# Designing a nanobody against a bacterial antitoxin

Target, an antitoxin from Gammaproteobacteria: MVTMTATEARKSFFELIKQTNQQHEIIEVQHKAGNAVIMSAEDYESLQETLHLLSQPHFKQTFDQSVKEADEGQTDSFDDVFGEPL

Starting nanobody: QVQLQESGGGLVQAGGSLRLSCAASGGTDSIRVMAWFRQAPGKAREFAAGISVRSGKTDYEDSVKGRFTISRDNAKNTMYLQMNSLKPEDTAVYYCAALRRRRSRYSGISIWHVYWGKGTQVTVSS

Backbone model:
Amino acid sequence: MVTMTATEARKSFFELIKQTNQQHEIIEVQHKAGNAVIMSAEDYESLQETLHLLSQPHFKQTFDQSVKEADEGQTDSFDDVFGEPL
Amino acid sequence: QVQLQESGGGLVQAGGSLRLSCAASGGTDSIRVMAWFRQAPGKAREFAAGISVRSGKTDYEDSVKGRFTISRDNAKNTMYLQMNSLKPEDTAVYYCAALRRRRSRYSGISIWHVYWGKGTQVTVSS
């Protein structure tokens, strides 16, 4: 998850909106009062819809199979993405 | 955006057969699941059949198992539902669904997007 301070988020708020919407970034904003997560409204709606469909067992089985097929596993591929800029 | 176009719906007598098609375009290389859902009048949209795109592994709702067959033509990005031994209870609007995996560039977190077709009416008369 990309992280920034609340001060940084305020200074670059329009760029933050572009990153969440154009690059599907999920951004953690850190503050002493508590941390927040910012994502695009489209991504939030899609997450909610996917969760609703997962309540149907045979859809869930199909979905879980596709997750297992994606890459060599969620954890190993993740390190490569974080460590390798363009 | 992923676009889905269904065809093949219609009116058929009980015991008959129909074949539904769903052609996918736009962003299709990141589609990981395709499925058929159906919605009978006054009911929620319910899963009927699904296919995992990479392995071709399928699953079915219990009431259609053995009668419906989902398949996919990888070259055409088209999914099919062969519906045999149709019953009046199969009367519904059938929706094609595709799940696209979107990964954030720097975080690598996956968010799944669901895309729907417009639906195609299947009516089974007794």

The nanobody's framework and CDR2 meet a mostly helical stretch of the target from E49 to E69. Its CDR3 loop spreads across those helices and reaches target M1 and H24 to I26.

All structures and binding effects here are computed, not measured. Numbering runs sequentially along each chain, without an antibody scheme. Each step makes several nanobody swaps and is compared with the baseline, the best design up to that point.

## CDR2 and CDR3 along the target helices

Step 1. What follows from G to S at position 50 and D to Y at position 59?

Prediction: Computed binding goes down sharply, and the starting design stays the baseline. Nanobody G50 lies just within reach of target T62, and D59 hydrogen-bonds to target H58. Larger side chains may crowd this spot, but the variant has no reliable pose to show it.

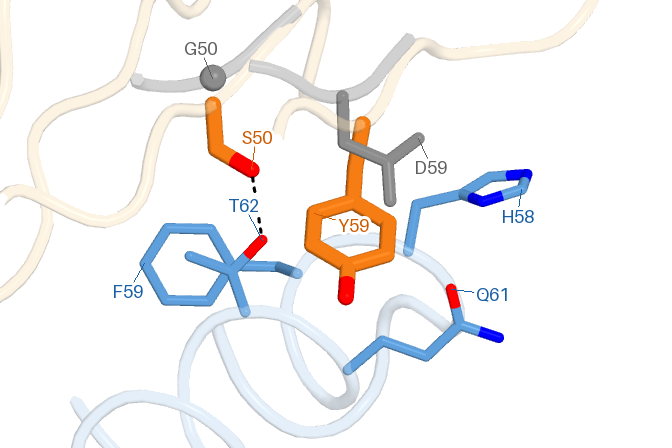
D59Y and G50S near target H58, F59, Q61 and T62, with old side chains gray, new ones orange and target residues blue. Dashes in these pictures mark polar contacts in a single prediction; a bond that most other predictions lack is treated as absent in the text.

Step 2. What about R to Y at position 103 and Y to H at position 106?

Prediction: The variant ranks about level, so neither swap is kept. Position 103 trades a salt bridge with target D71 for packing on target V81, while H106 still leans on target E25 without the backbone hydrogen bond. Gains and losses may cancel.

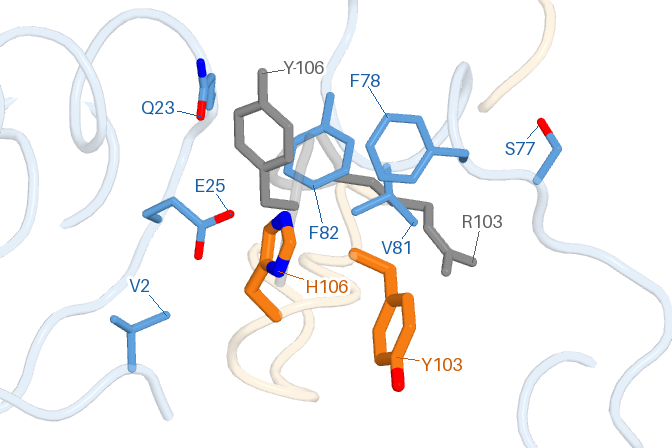
R103Y and Y106H with target Q23, E25, F78 and V81.

Step 3. How do S to Y at position 55, R to H at 102 and I to Y at 109 fare?

Prediction: This is expected to be a much weaker binder and is dropped. The original residues hydrogen-bond to target E69, hydrogen-bond to target H24, and pack against target M1 and I26, respectively. Rings may fit these places poorly, but the new pose is too uncertain to tell.

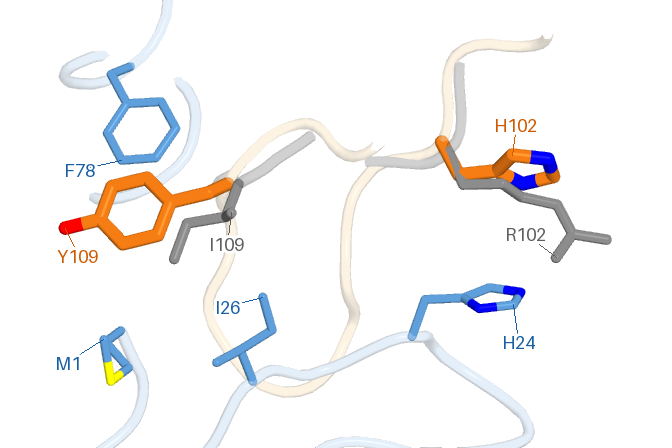
R102H and I109Y, laid onto the baseline pose, with target M1, H24, I26 and F78.

Step 4. What happens with S to R at position 55 and V to G at position 114?

Prediction: Predicted affinity falls steeply, leaving the baseline as it is. Glycine removes the side chain that covers target E49 and L53. Arginine could pair with target E69 in principle, but is far longer than the serine bonded there. No dependable pose emerges to separate the effects.

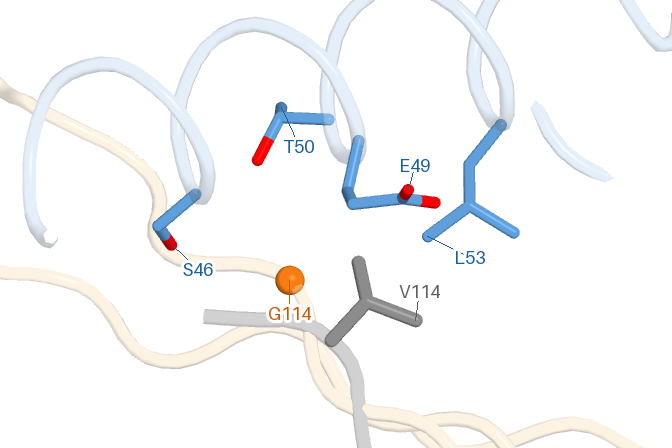
V114G beside target S46, E49, T50 and L53.

Step 5. What comes of S to I at position 52, R to L at 101 and W to P at 112?

Prediction: Computed binding goes up, and all three swaps enter the baseline. Nanobody I52 exchanges a hydrogen bond to target E69 for packing along Q65, S66 and E69, while nanobody K57 gains a salt bridge to E69. L101 gives up arginine's bridge to target D71. P112 settles against target L47, T50 and F63, where tryptophan reached F63 and V67. A compact, rigid ring may suit this largely nonpolar patch.

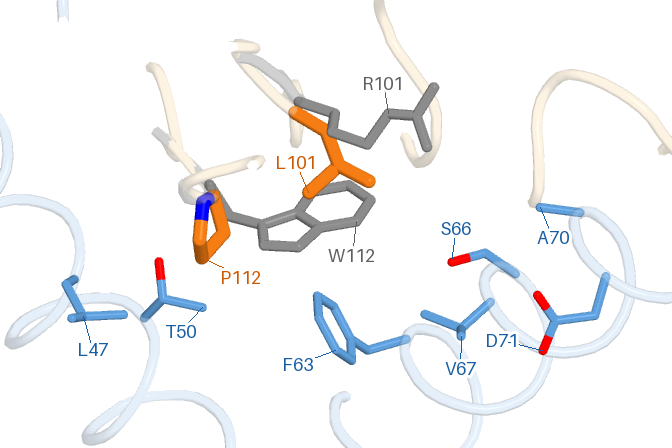
W112P and R101L with target L47, T50, F63, V67 and D71.

Step 6. Where do I to Y at position 52 and Y to P at position 106 lead?

Prediction: The design ranks far lower and is set aside. Y52 packs on target T62 and Q65 but leaves S66 and E69, and nanobody K57 loses its salt bridge. P106 touches target V2 and E25, but backbone bonds from positions 105 and 106 to E25 vanish. Either disturbance could matter.

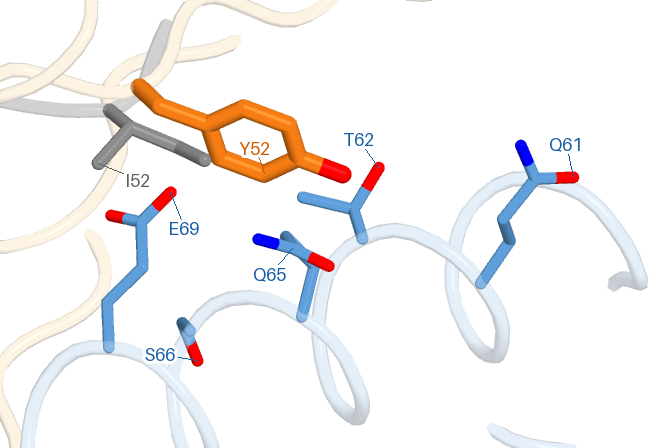
I52Y among target T62, Q65, S66 and E69.

## The CDR3 loop and its CDR2 neighbors

Step 7. What is the effect of R to Y at position 105 and I to R at position 109?

Prediction: Computed binding holds roughly steady, and the baseline stands. Y105 keeps arginine's contacts with target Q23 and E25, whose hydrogen bonds use its backbone and need no particular side chain. R109 leaves target I26 and reaches D80 and V81, apparently an even trade.

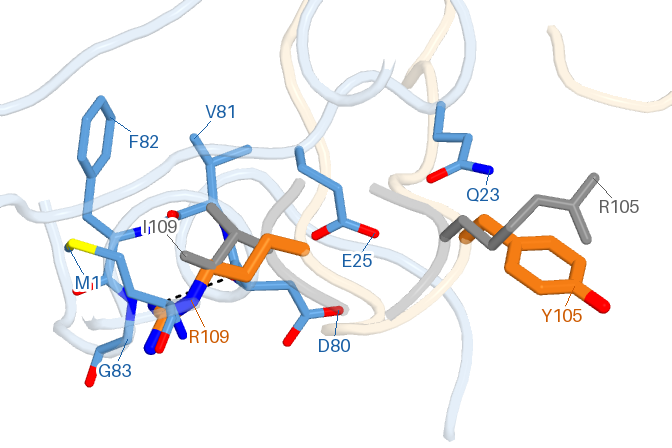
I109R and R105Y with target M1, Q23, E25, D80 and V81.

Step 8. What about I to S at position 52, R to E at 105 and P to W at 112?

Prediction: Predicted affinity falls, so these swaps are discarded. E105 preserves the old contacts, which points toward the two reversions. S52 hydrogen-bonds to target S66 and E69, W112 shifts from target L47 and T50 toward S66 and V67, and nanobody K57 loses its salt bridge. This supports I52 and P112 as a pair without separating them.

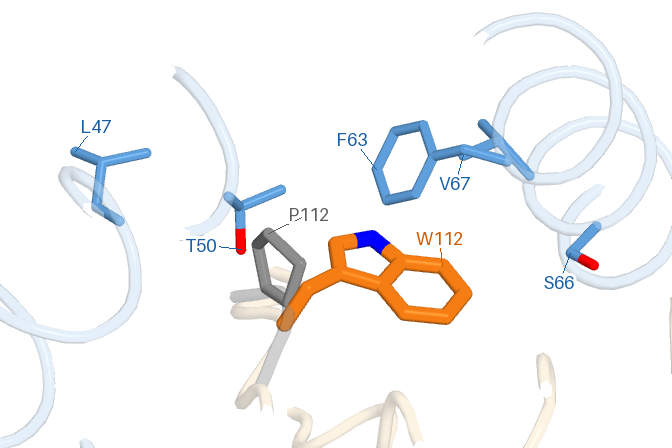
P112W with target L47, T50, F63, S66 and V67.

Step 9. How do D to Y at position 59 and Y to T at position 106 compare?

Prediction: Expected binding strength is about unchanged, and neither is adopted. Y59 replaces a hydrogen bond to target H58 with packing on target Q61, T62 and Q65. T106 adds a side-chain hydrogen bond to target E25. Tyrosine's fit here casts suspicion on S50 in step 1, though the baselines differ.

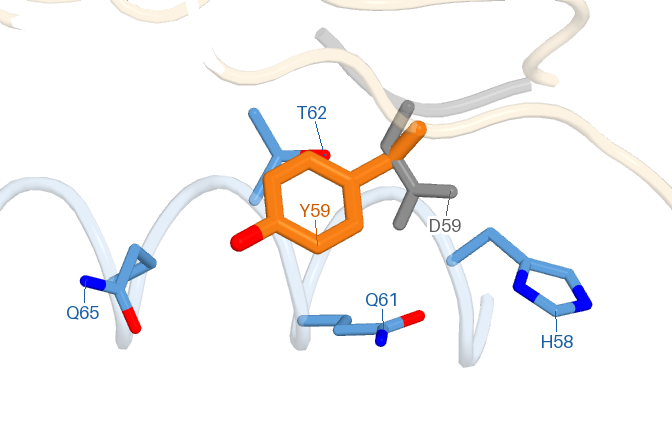
D59Y beside target H58, Q61, T62 and Q65.

Step 10. What do R to I at position 54, D to A at 59 and Y to F at 106 do?

Prediction: The variant ranks lower and goes no further. F106 retains tyrosine's contacts with target E25, and position 54 loses only glancing ones. A59 gives up the hydrogen bond to target H58 without the packing that Y59 offers, a plausible cause.

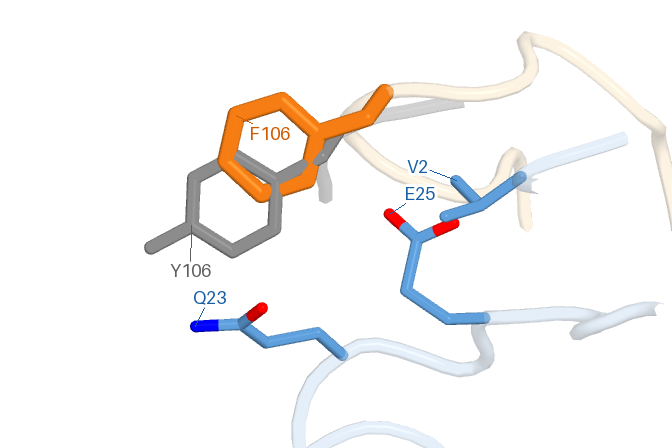
Y106F near target V2, Q23 and E25.

Step 11. What follows from S to N at position 104 and P to G at position 112?

Prediction: A weaker binder is expected, so the baseline remains. N104 comes away from target E25. G112 makes a backbone hydrogen bond to target T50 but loses proline's packing. The pose shifts and CDR3 loses bonds to target H24 and E25, perhaps because glycine loosens the loop.

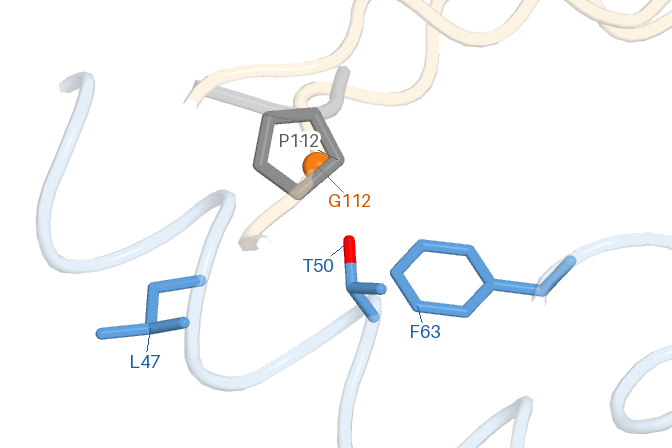
P112G with target L47, T50 and F63.

Step 12. What happens with R to I at position 102 and S to L at position 110?

Prediction: Predicted affinity rises, making this the new baseline. I102 still packs on target H24, giving up a hydrogen bond there and a salt bridge to target D43. L110 grazes target V67, A70 and D71, where serine made no lasting contact. Nanobody L101 now meets V67 and R103 bridges to D71, so the loop may sit better overall.

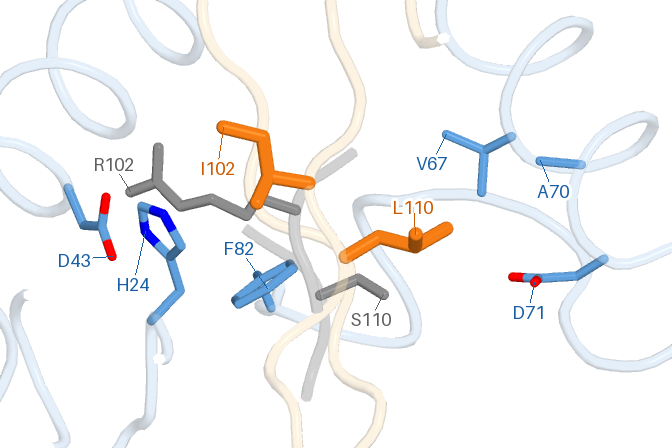
R102I and S110L with target H24, D43, V67, A70 and D71.

## CDR3 at target Q23 to I26 and around V67

Step 13. How do L to Q at position 101 and Y to L at position 106 fare?

Prediction: Computed binding goes down, and both are left out. Q101 hydrogen-bonds to target S66 instead of packing on S66 and V67, and nanobody R103 loses its salt bridge. L106 keeps its contacts with target E25, so lost nonpolar cover on V67 seems the likelier explanation.

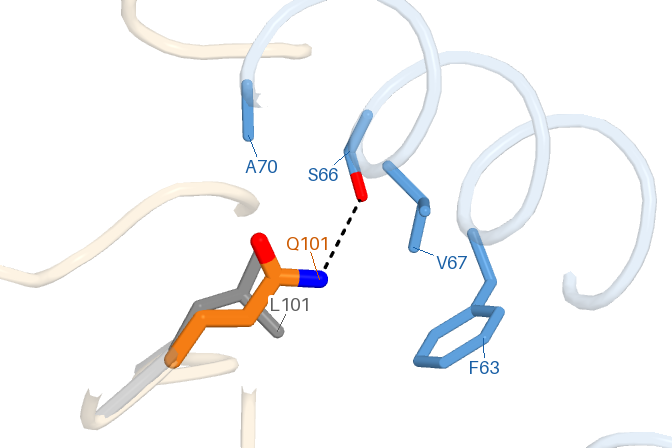
L101Q with target F63, S66, V67 and A70.

Step 14. What comes of R to P at position 105 and Y to S at position 106?

Prediction: The design ranks higher and becomes the baseline. P105 packs on target Q23 and E25, giving up its backbone bonds, and S106 hydrogen-bonds to E25. Nanobody S104 gains bonds to the backbone of target H24 and I26. Proline may hold the turn in a shape that lets these serines engage.

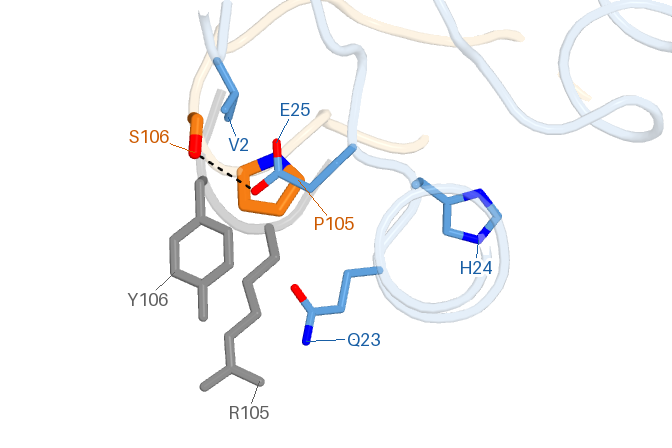
Y106S and R105P with target V2, Q23, H24 and E25.

Step 15. What about R to G at position 54, L to Y at 101 and L to V at 110?

Prediction: A much weaker binder is expected, and the swaps are not kept. G54 loses a hydrogen bond to the backbone of target E69, and the shorter V110 no longer reaches target V67. Y101 packs on target F63 and V67 and bonds to S66, but nanobody R103 loses its salt bridge. The losses may add up.

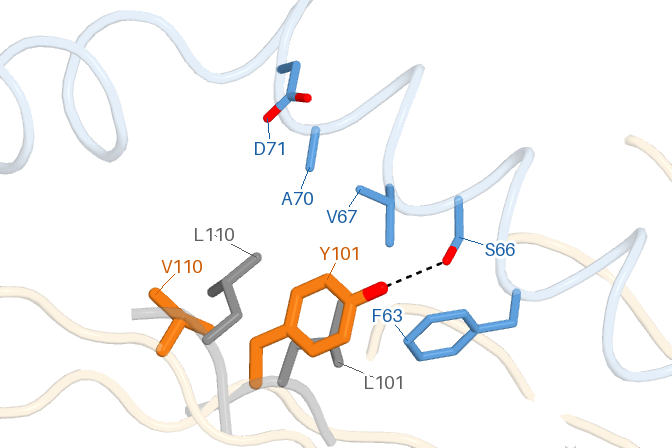
L101Y and L110V with target F63, S66, V67, A70 and D71.

Step 16. Where do R to Y at position 103 and P to L at position 112 lead?

Prediction: Predicted affinity falls sharply, and the baseline holds. Y103 loses arginine's bonds to target A70 and D71. L112 keeps target T50 and F63 but loses L47, and nanobody H113 loses contacts with target D43 and S46. Y103 is tolerated in step 2, which hints at proline's importance, although the loop has since changed.

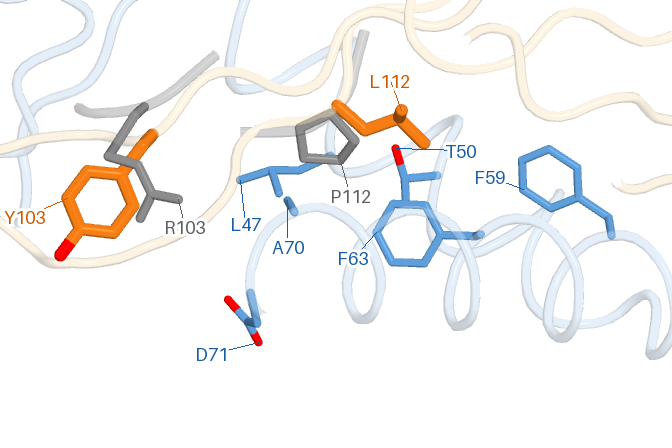
P112L and R103Y with target L47, T50, F63, A70 and D71.

## The whole interface

The best design comes from step 14. It carries I52, L101, I102, P105, S106, L110 and P112, and ranks far higher than the start, with a confidently modelled interface.

Final nanobody: QVQLQESGGGLVQAGGSLRLSCAASGGTDSIRVMAWFRQAPGKAREFAAGIIVRSGKTDYEDSVKGRFTISRDNAKNTMYLQMNSLKPEDTAVYYCAALRLIRSPSSGILIPHVYWGKGTQVTVSS

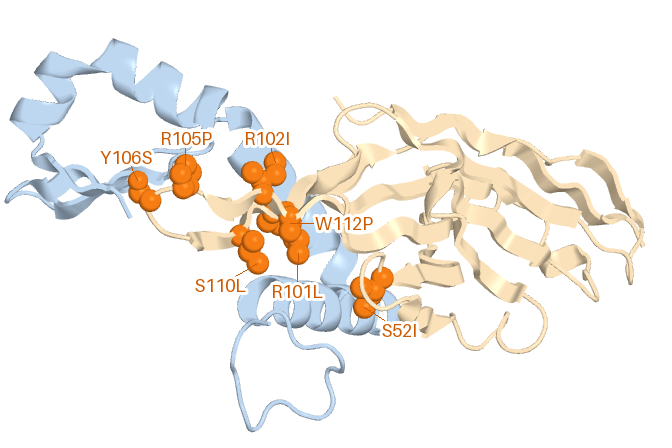
The final complex, with the target pale blue, the nanobody pale orange and side chains that differ from the start as orange spheres.

No swap is tested alone, so these preferences are inferences. The predictions favor nonpolar side chains along the target helices: nanobody I52 on T62 and Q65, L101 and L110 on V67, and P112 against L47, T50 and F63. Nanobody F37, F47 and V114 cover target L53 and F59.

Around that packing, they favor polar partners: nanobody S55 for target E69, R103 for D71, H113 for D43 and S46, and D59 for H58, though tyrosine can serve at 59. At target Q23 to I26, they favor nanobody I102 and a compact turn of S104, P105 and S106.

The combinations to avoid, by these predictions, put bulky residues at nanobody positions 52 or 55, replace L101 or P112, or strip the side chain from 54 or 114.